Student: The target is a retrotransposon gag domain-containing protein from Austropuccinia psidii MF-1, possibly just one domain: MKAPECLDGTQPFKVRNFIQSCQLIFHNDPEKFSQDRNKVLYATSFLIDRTAKWIEPYLSNLTNQDPNYLLNSWKLFQSQLSTSFGDPNEVRKAEEELDSLRMEEGGHVSLYISFFRSLVS

The starting binder is a nanobody, numbered sequentially along its chain: QVQLQESGGGLVQPGGSLRLSCAASGDIRSFFLMGWYRQSPGKQRELVATIFFNGRARHVYSVKGRFTISRENAKNAWYLQMNSLKPEDTGVYYCHALDDKNRQSWGQGTQVTVSS

Co-folded model of the target and the binder:
């Protein structure tokens, strides 16, 4: 299983691929990633430069148990990472990928729809 | 359950170097992450550096290029090499670990003082 590529925050198109790479890692080791905090902390190990500076204040308070604290929710982490460093044209790109996949392999449509929903939520 | 003990703190001149060590009473291969925090007088404890179970390290911006976290699994220990020390690095340094079950352990702290 390949580790995610480091994310420096200068290339918005890489944010989606980063999140997907992390989720594949979590899927293949569900015991180690049974808690969202471990998911978020794992992802933070690949943040560098601008994204590392962004997450830094949260890493100083690992005792915070609030479910709305960034380190305690993988969904919130994805959303905030995408909002802060992601590609504003992500919906358009998802639609273009759906059109391309629809012509070749029918099974990819359901995975693509799930991915699209996670990006806009 | 796991006990952590820091060593290597002390008084050093600006521009000098120190190496902090954290010894664990248990097998550090079970830790999800290991790290170093510091607390200056009148301030809150802040992260300095972290090393994860997969060997990846990260350092906060203020120490990047000057401090390096590392670990030795065989010795159940991790380290903080501190170079080019500045007066603002003065504080109590705590080692920290988070295990696979999200349980945290803290050392008692070691004083680092950077003063001429």
């Amino acid at each position: 299983m390949k580790a995610p590529e480091c994310l420096d925050g200068t290339q918005p198109f890489k944010v989606r691929n980063f999140i997907q790479s992390c989720q594949l890692i979590f899927h293949n080791d569900p015991e180690k990633f049974s808690q969202d905090r471990n998911k978020v902390l794992y992802a933070t190990s690949f943040l560098i430069d601008r994204t590392a500076k962004w997450i830094e204040p949260y890493l100083s308070n690992l005792t915070n148990q609030d479910p709305n604290y960034l380190l305690n929710s993988w969904k919130l982490f994805q959303s905030q990472l995408s909002t802060s460093f992601g590609d504003p044209n992500e919906v358009r790109k998802a639609e273009e990928e759906l059109d391309s996949l629809r012509m070749e392999e029918g099974g990819h449509v359901s995975l693509y729809i799930s991915f699209f929903r996670s990006l806009v939520s | 359950q796991v006990q952590l003990q820091e060593s290597g703190g002390g008084l050093v001149q600006p521009g000098g170097s120190l190496r902090l060590s954290c010894a664990a009473s248990g097998d550090i291969r079970s830790f999800f992450l290991m790290g170093w925090y510091r607390q200056s007088p009148g301030k809150q404890r802040e992260l300095v550096a972290t090393i994860f179970f997969n060997g990846r390290a990260r350092h906060v911006y203020s120490v990047k290029g000057r401090f390096t976290i590392s670990r030795e699994n065989a010795k159940n220990a991790w380290y903080l090499q501190m170079n080019s020390l500045k007066p603002e690095d003065t504080g109590v340094y705590y080692c920290h670990a988070l295990d696979d079950k999200n349980r945290q352990s803290w050392g008692q702290g070691t004083q680092v003082t950077v003063s001429s």

Where do they meet?

Tutor: The site spans the target's loop residues E31 to Q35 and L62, plus helical stretches from R37 to F46 and K53 to S60. The nanobody uses all three CDR loops and some framework. Every structure and binding effect here is a prediction, so it may be mistaken.

Student: What does F53N do in the binder's CDR2?

Tutor: The modelled interface deteriorates. The phenylalanine rests against the target's K32 and Y42, whereas asparagine only grazes K32. A small polar group probably cannot replace a ring lying against tyrosine and lysine's hydrocarbon stem. The start remains the working design.

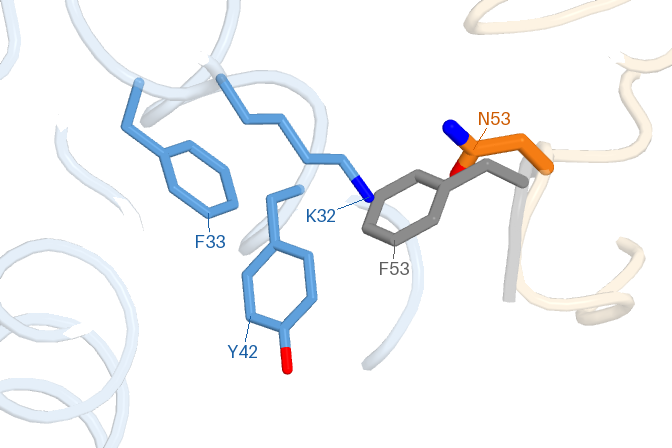
F53N near the target's K32, F33 and Y42, with the old side chain gray, the new one orange and target residues blue. Each close-up shows one of several predicted models, with close polar atoms joined by dashes; the description keeps to bonds found in a majority of the models.

Student: And F53W/N54D/R56N, all in CDR2?

Tutor: This mutant comes out ahead in the prediction and becomes the working design. The broader W53 ring keeps the target's K32 and Y42 and also reaches its F33. D54 hydrogen-bonds to the target's Y42, which N54 hardly touched. N56 still bonds to the target's S45, though it gives up arginine's packing there and on F46. No single change can take the credit.

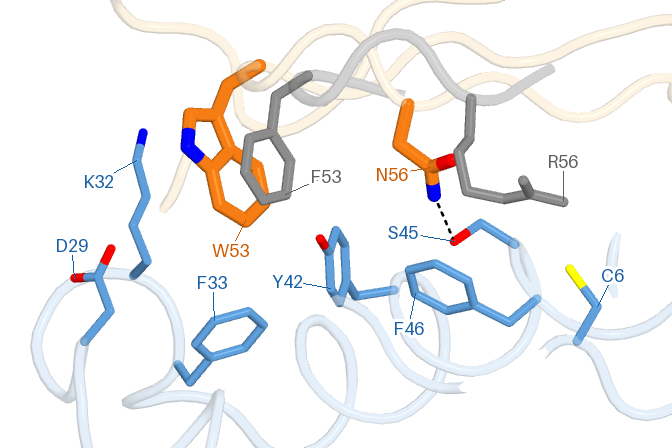
F53W and R56N with the target's K32, F33, Y42, S45 and F46.

Student: What about R58Q, further along that loop?

Tutor: It outperforms in silico, so Q58 is carried forward. Arginine bonds to the backbone of the target's T44, while glutamine instead settles against the target's S45. A shorter, neutral side chain may fit this helix more comfortably, but the contacts alone don't explain the gain.

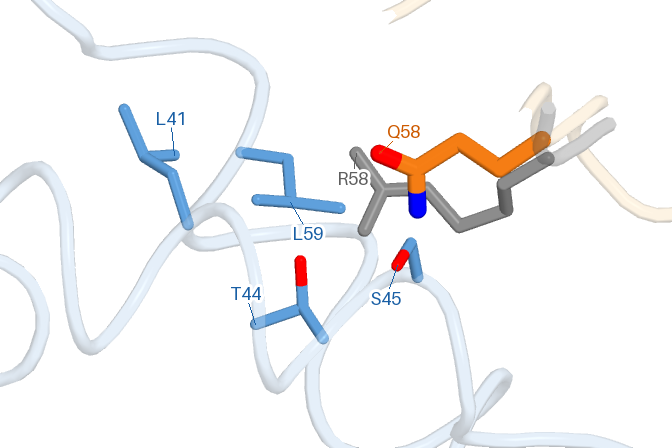
R58Q beside the target's L41, T44, S45 and L59.

Student: Suppose CDR2 then takes D54I?

Tutor: The modelled interface deteriorates sharply. Isoleucine cannot accept aspartate's hydrogen bond from the target's Y42, and it lies against S45 and F46 instead. The binder's framework contacts shift too, with L47 losing its backbone bond to the target's S60. D54 may help set the whole pose, and it stays.

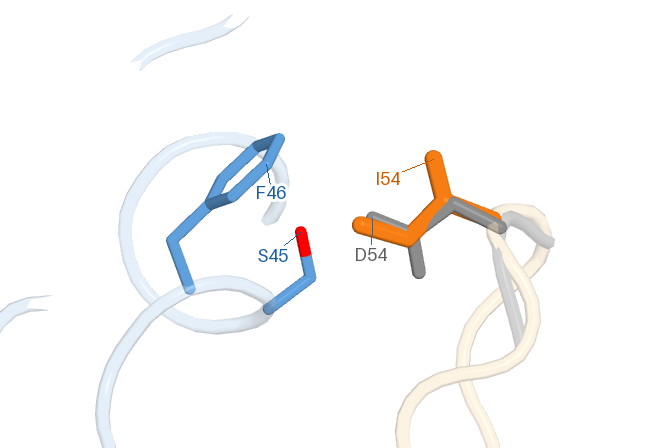
D54I near the target's S45 and F46, with the old binder laid onto the new pose.

Student: How does F32T fare in CDR1?

Tutor: It falls far behind in the prediction. The binder's F32 nestles against the target's K32, F33 and N38, while threonine touches only L41. The binder's F52 also slips off the target's Y42. Threonine seems too small to fill the space the ring occupies.

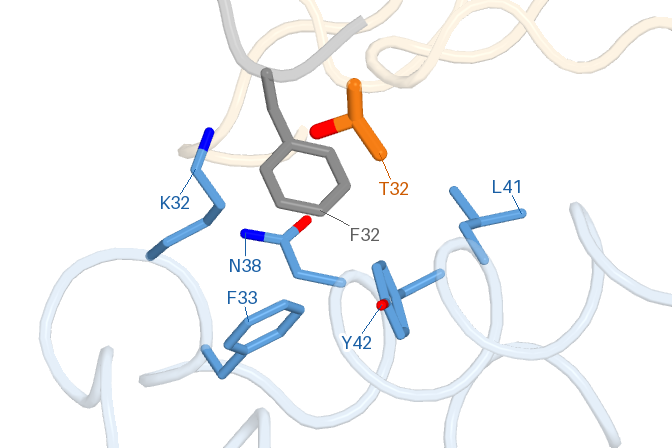
F32T among the target's K32, F33, N38, L41 and Y42.

Student: What of F31W/D54Y/D99E, with a change in each loop?

Tutor: That underperforms badly in silico, and no reliable binding pose emerges. Beforehand, the binder's F31 and D99 only brush the target's K32 and N38, respectively, while D54 bonds to its Y42. A bulky tyrosine might disrupt that bond, but the cause can't be isolated.

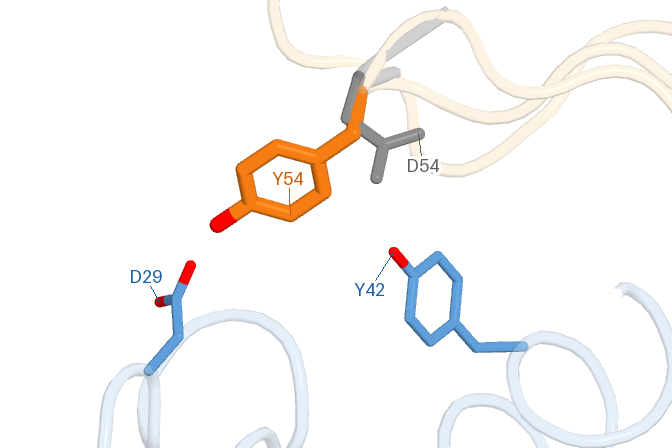
D54Y near the target's D29 and Y42, with the variant laid onto the earlier design's pose.

Student: And F32L/F52L/Q58R, across CDR1 and CDR2?

Tutor: The prediction puts it well behind. L32 loses the target's F33, and L52 loses its L41. R58 bonds to the target backbone at T44 and A52, but the binder's D54 parts from the target's Y42. Leucine may cover too little surface to replace these rings, although arginine already did worse than glutamine at 58.

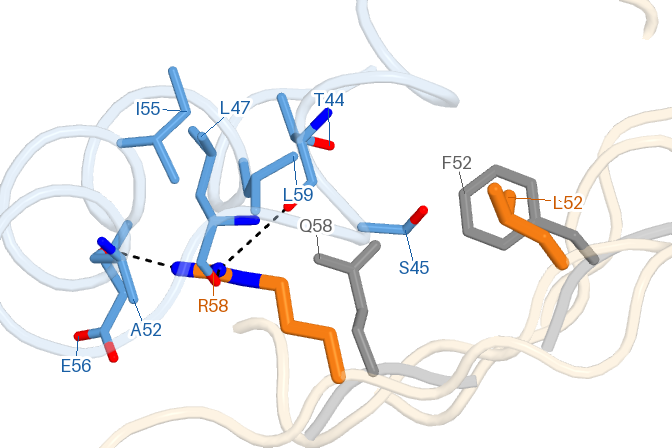
Q58R and F52L with the target's T44, S45, A52, E56 and L59.

Student: What happens with F52W/Q104L, in CDR2 and CDR3?

Tutor: The modelled interface deteriorates greatly, leaving no dependable pose. In the working design, F52 sits on the target's L41, Y42 and S45, and Q104 bonds to the backbone of its L62. Tryptophan might crowd the helix, and leucine's side chain cannot hydrogen-bond. Either could be responsible.

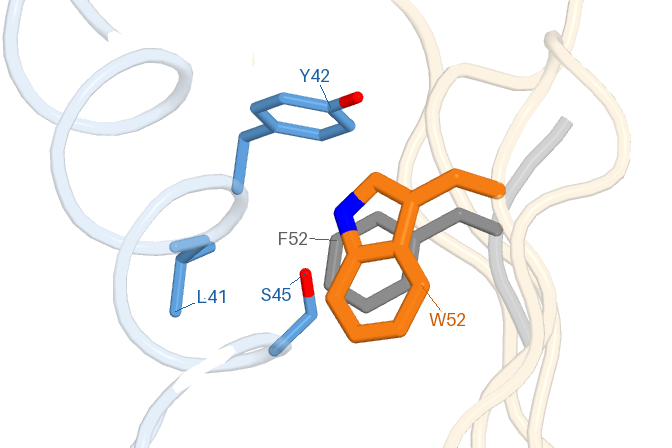
F52W beside the target's L41, Y42 and S45.

Student: How about F31Y/F32S/F52Y, which adds hydroxyls to CDR1 and CDR2?

Tutor: It underperforms by a wide margin in silico. Neither Y31 nor S32 holds a stable contact, so the old F32 packing disappears. Y52 lies on the target's T44 and S45, away from L41 and Y42, and the binder's D54 switches its bond from the target's Y42 to S45. Losing the ring at 32 plausibly contributes, given F32T.

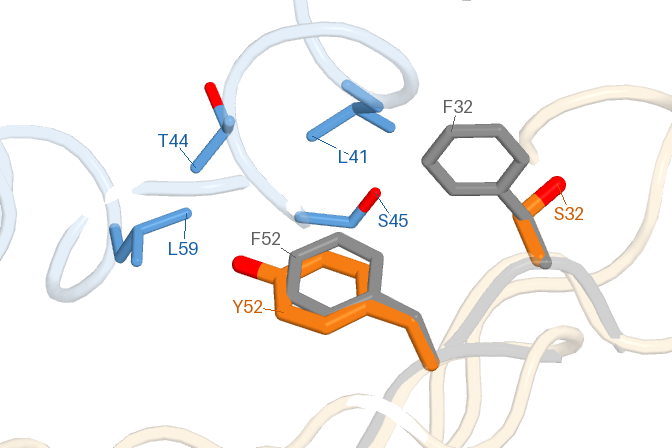
F52Y and F32S with the target's L41, T44, S45 and L59, the old binder laid onto the new pose.

Student: And L33S/D100N, in CDR1 and CDR3?

Tutor: The modelled interface improves, and both changes enter the working design. S33 gives up leucine's contact with the target's L41. N100 trades aspartate's salt bridge with the target's K32 for simple packing, keeping a backbone bond to its N38. Elsewhere, the binder's Q58 gains a hydrogen bond to the target's T44. That bond may help, or neutral N100 may sit better near the target's acidic E31, but neither change is tested alone.

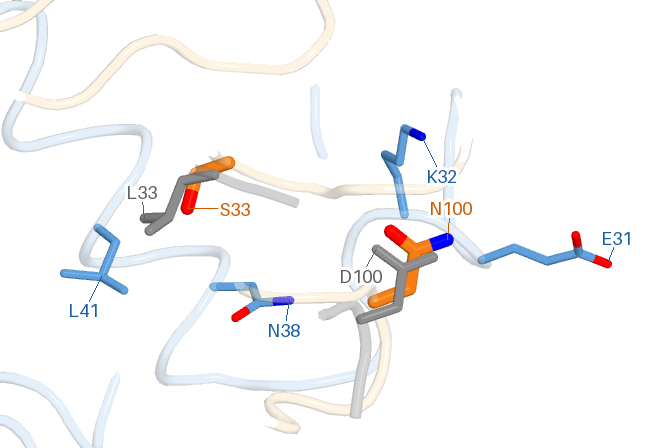
D100N and L33S near the target's E31, K32, N38 and L41.

Student: What does F52W/N100Y/N102F give, with larger rings in CDR2 and CDR3?

Tutor: A mutant far behind in the prediction, with no trustworthy pose. The binder's N102 had lain against the target's Q35 and R37 and bonded to its N38, a polar setting that phenylalanine may suit poorly. Y100 and W52 also add bulk where N100 and F52 already touch the target. Both mutants containing W52 lose their pose, though each has other changes.

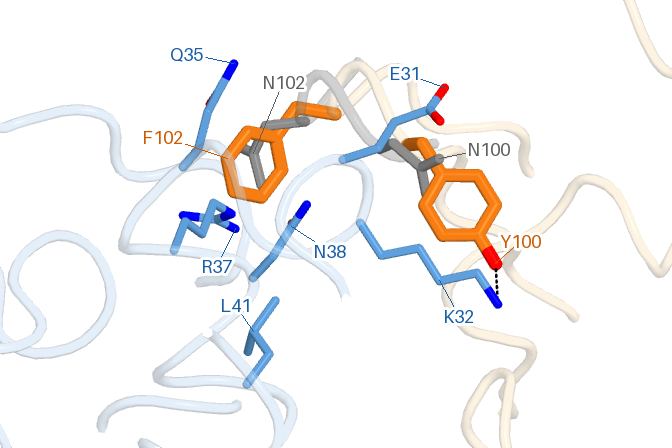
N102F and N100Y with the target's E31, K32, Q35, R37 and N38.

Student: What if N56D/N100K puts charges into those loops?

Tutor: In silico it underperforms severely, again without a convincing pose. N56 had bonded to the target's S45 and touched its F46, where a negative charge may be costly to bury. K100 would put a positive charge beside the target's K32. Both explanations remain guesses.

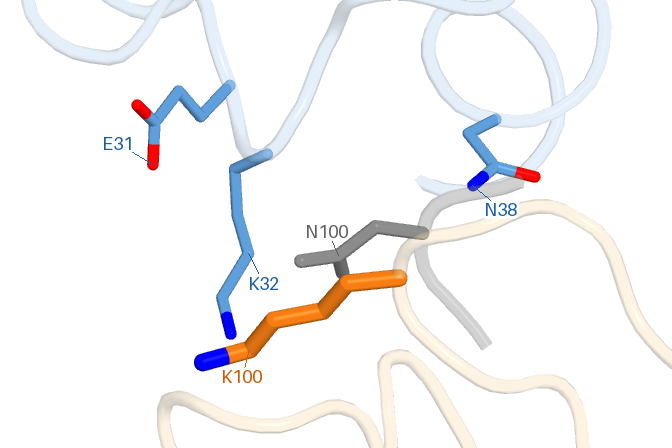
N100K near the target's E31, K32 and N38, with the variant laid onto the earlier design's pose.

Student: And F31I/D54E/N102R, spread over all three loops?

Tutor: It comes out far behind in the prediction. I31 gains a backbone bond to the target's K32, and E54 preserves the bond to its Y42. R102, however, swaps asparagine's bond to the target's N38 for one to N72, and sits close to the target's positive R37. Repulsion is a plausible cause, though unproven.

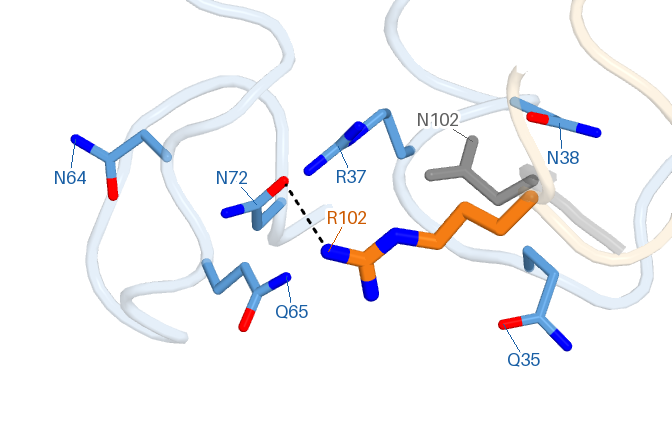
N102R near the target's Q35, R37, N38 and N72.

Student: How does F31Y/F32M do within CDR1?

Tutor: There is a large deterioration in the modelled interface. Y31 finds no lasting contact. M32 keeps the target's K32 and N38 but misses its aromatic F33 and Y42, and the binder's D99 and N100 lose their backbone bonds to the target's N38. Flexible methionine may be a poor substitute for a flat ring, although Y31 could share the blame.

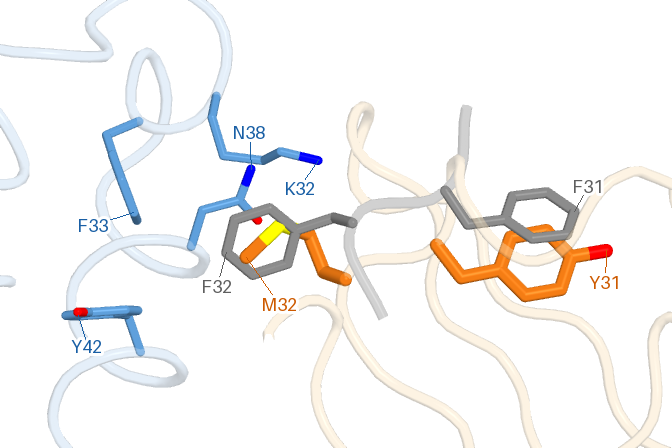
F32M and F31Y with the target's K32, F33, N38 and Y42.

Student: What about W53V/D99S, in CDR2 and CDR3?

Tutor: The prediction places it a long way behind and yields no firm pose. W53 had spanned the target's K32, F33 and Y42, which valine is probably too short to do, echoing F53N. D99 bonds to the target's N38 through its backbone, so serine's part is harder to judge.

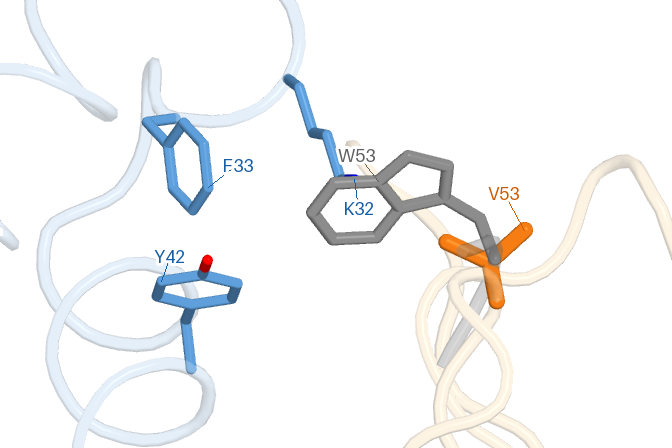
W53V beside the target's K32, F33 and Y42.

Student: And A57V in CDR2?

Tutor: It comes out about level in the prediction, so A57 stays. Alanine and valine each only skim the target's S45, which suggests this side chain contributes little.

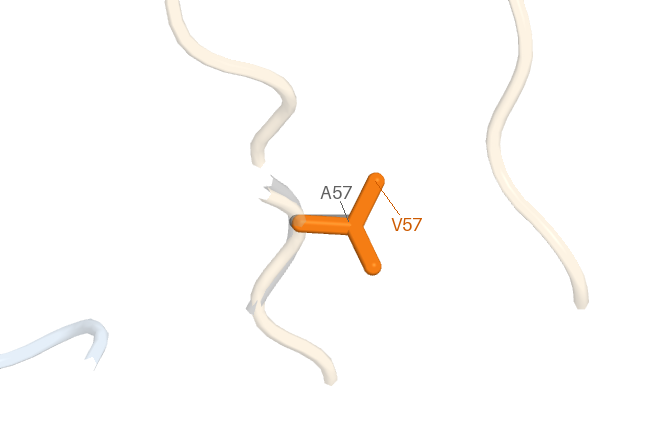
A57V, with no target residue close enough to be drawn.

Student: Which design is best overall?

Tutor: The one carrying L33S/F53W/N54D/R56N/R58Q/D100N, which far outperforms the start in silico and has a confidently predicted interface: QVQLQESGGGLVQPGGSLRLSCAASGDIRSFFSMGWYRQSPGKQRELVATIFWDGNAQHVYSVKGRFTISRENAKNAWYLQMNSLKPEDTGVYYCHALDNKNRQSWGQGTQVTVSS

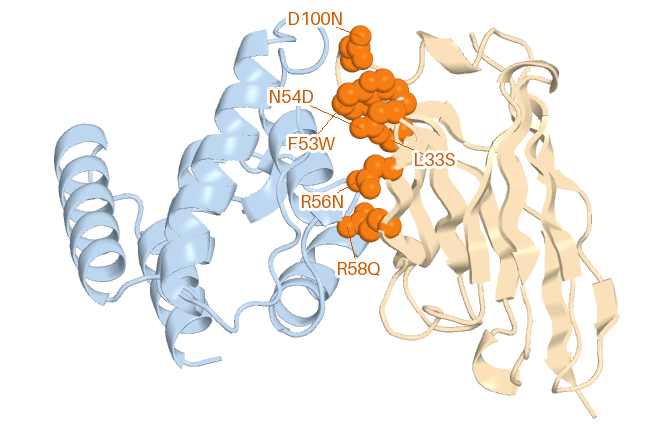
The final complex, with the target pale blue, the binder pale orange and side chains that differ from the start as orange spheres.

Student: So what does this target want from a binder?

Tutor: The predictions favor an aromatic core, with the binder's F32 and W53 covering the target's K32, F33 and Y42, and F52 against its L41, Y42 and S45. Around that core they favor compact polar side chains: D54 bonding to the target's Y42, N56 to S45, Q58 to T44 and N102 to N38. The binder's D99 and N100 add backbone bonds to the target's N38, while its Y37, L47, V60, Y61 and Q104 hold the target's stretch from K53 to L62.

They disfavor shrinking the rings at binder positions 32 and 53, isoleucine at 54 and arginine at 58. More tentatively, since these changes come only in combinations, avoid replacing F52, or adding bulk or positive charge at 100 and 102, next to the target's K32 and R37.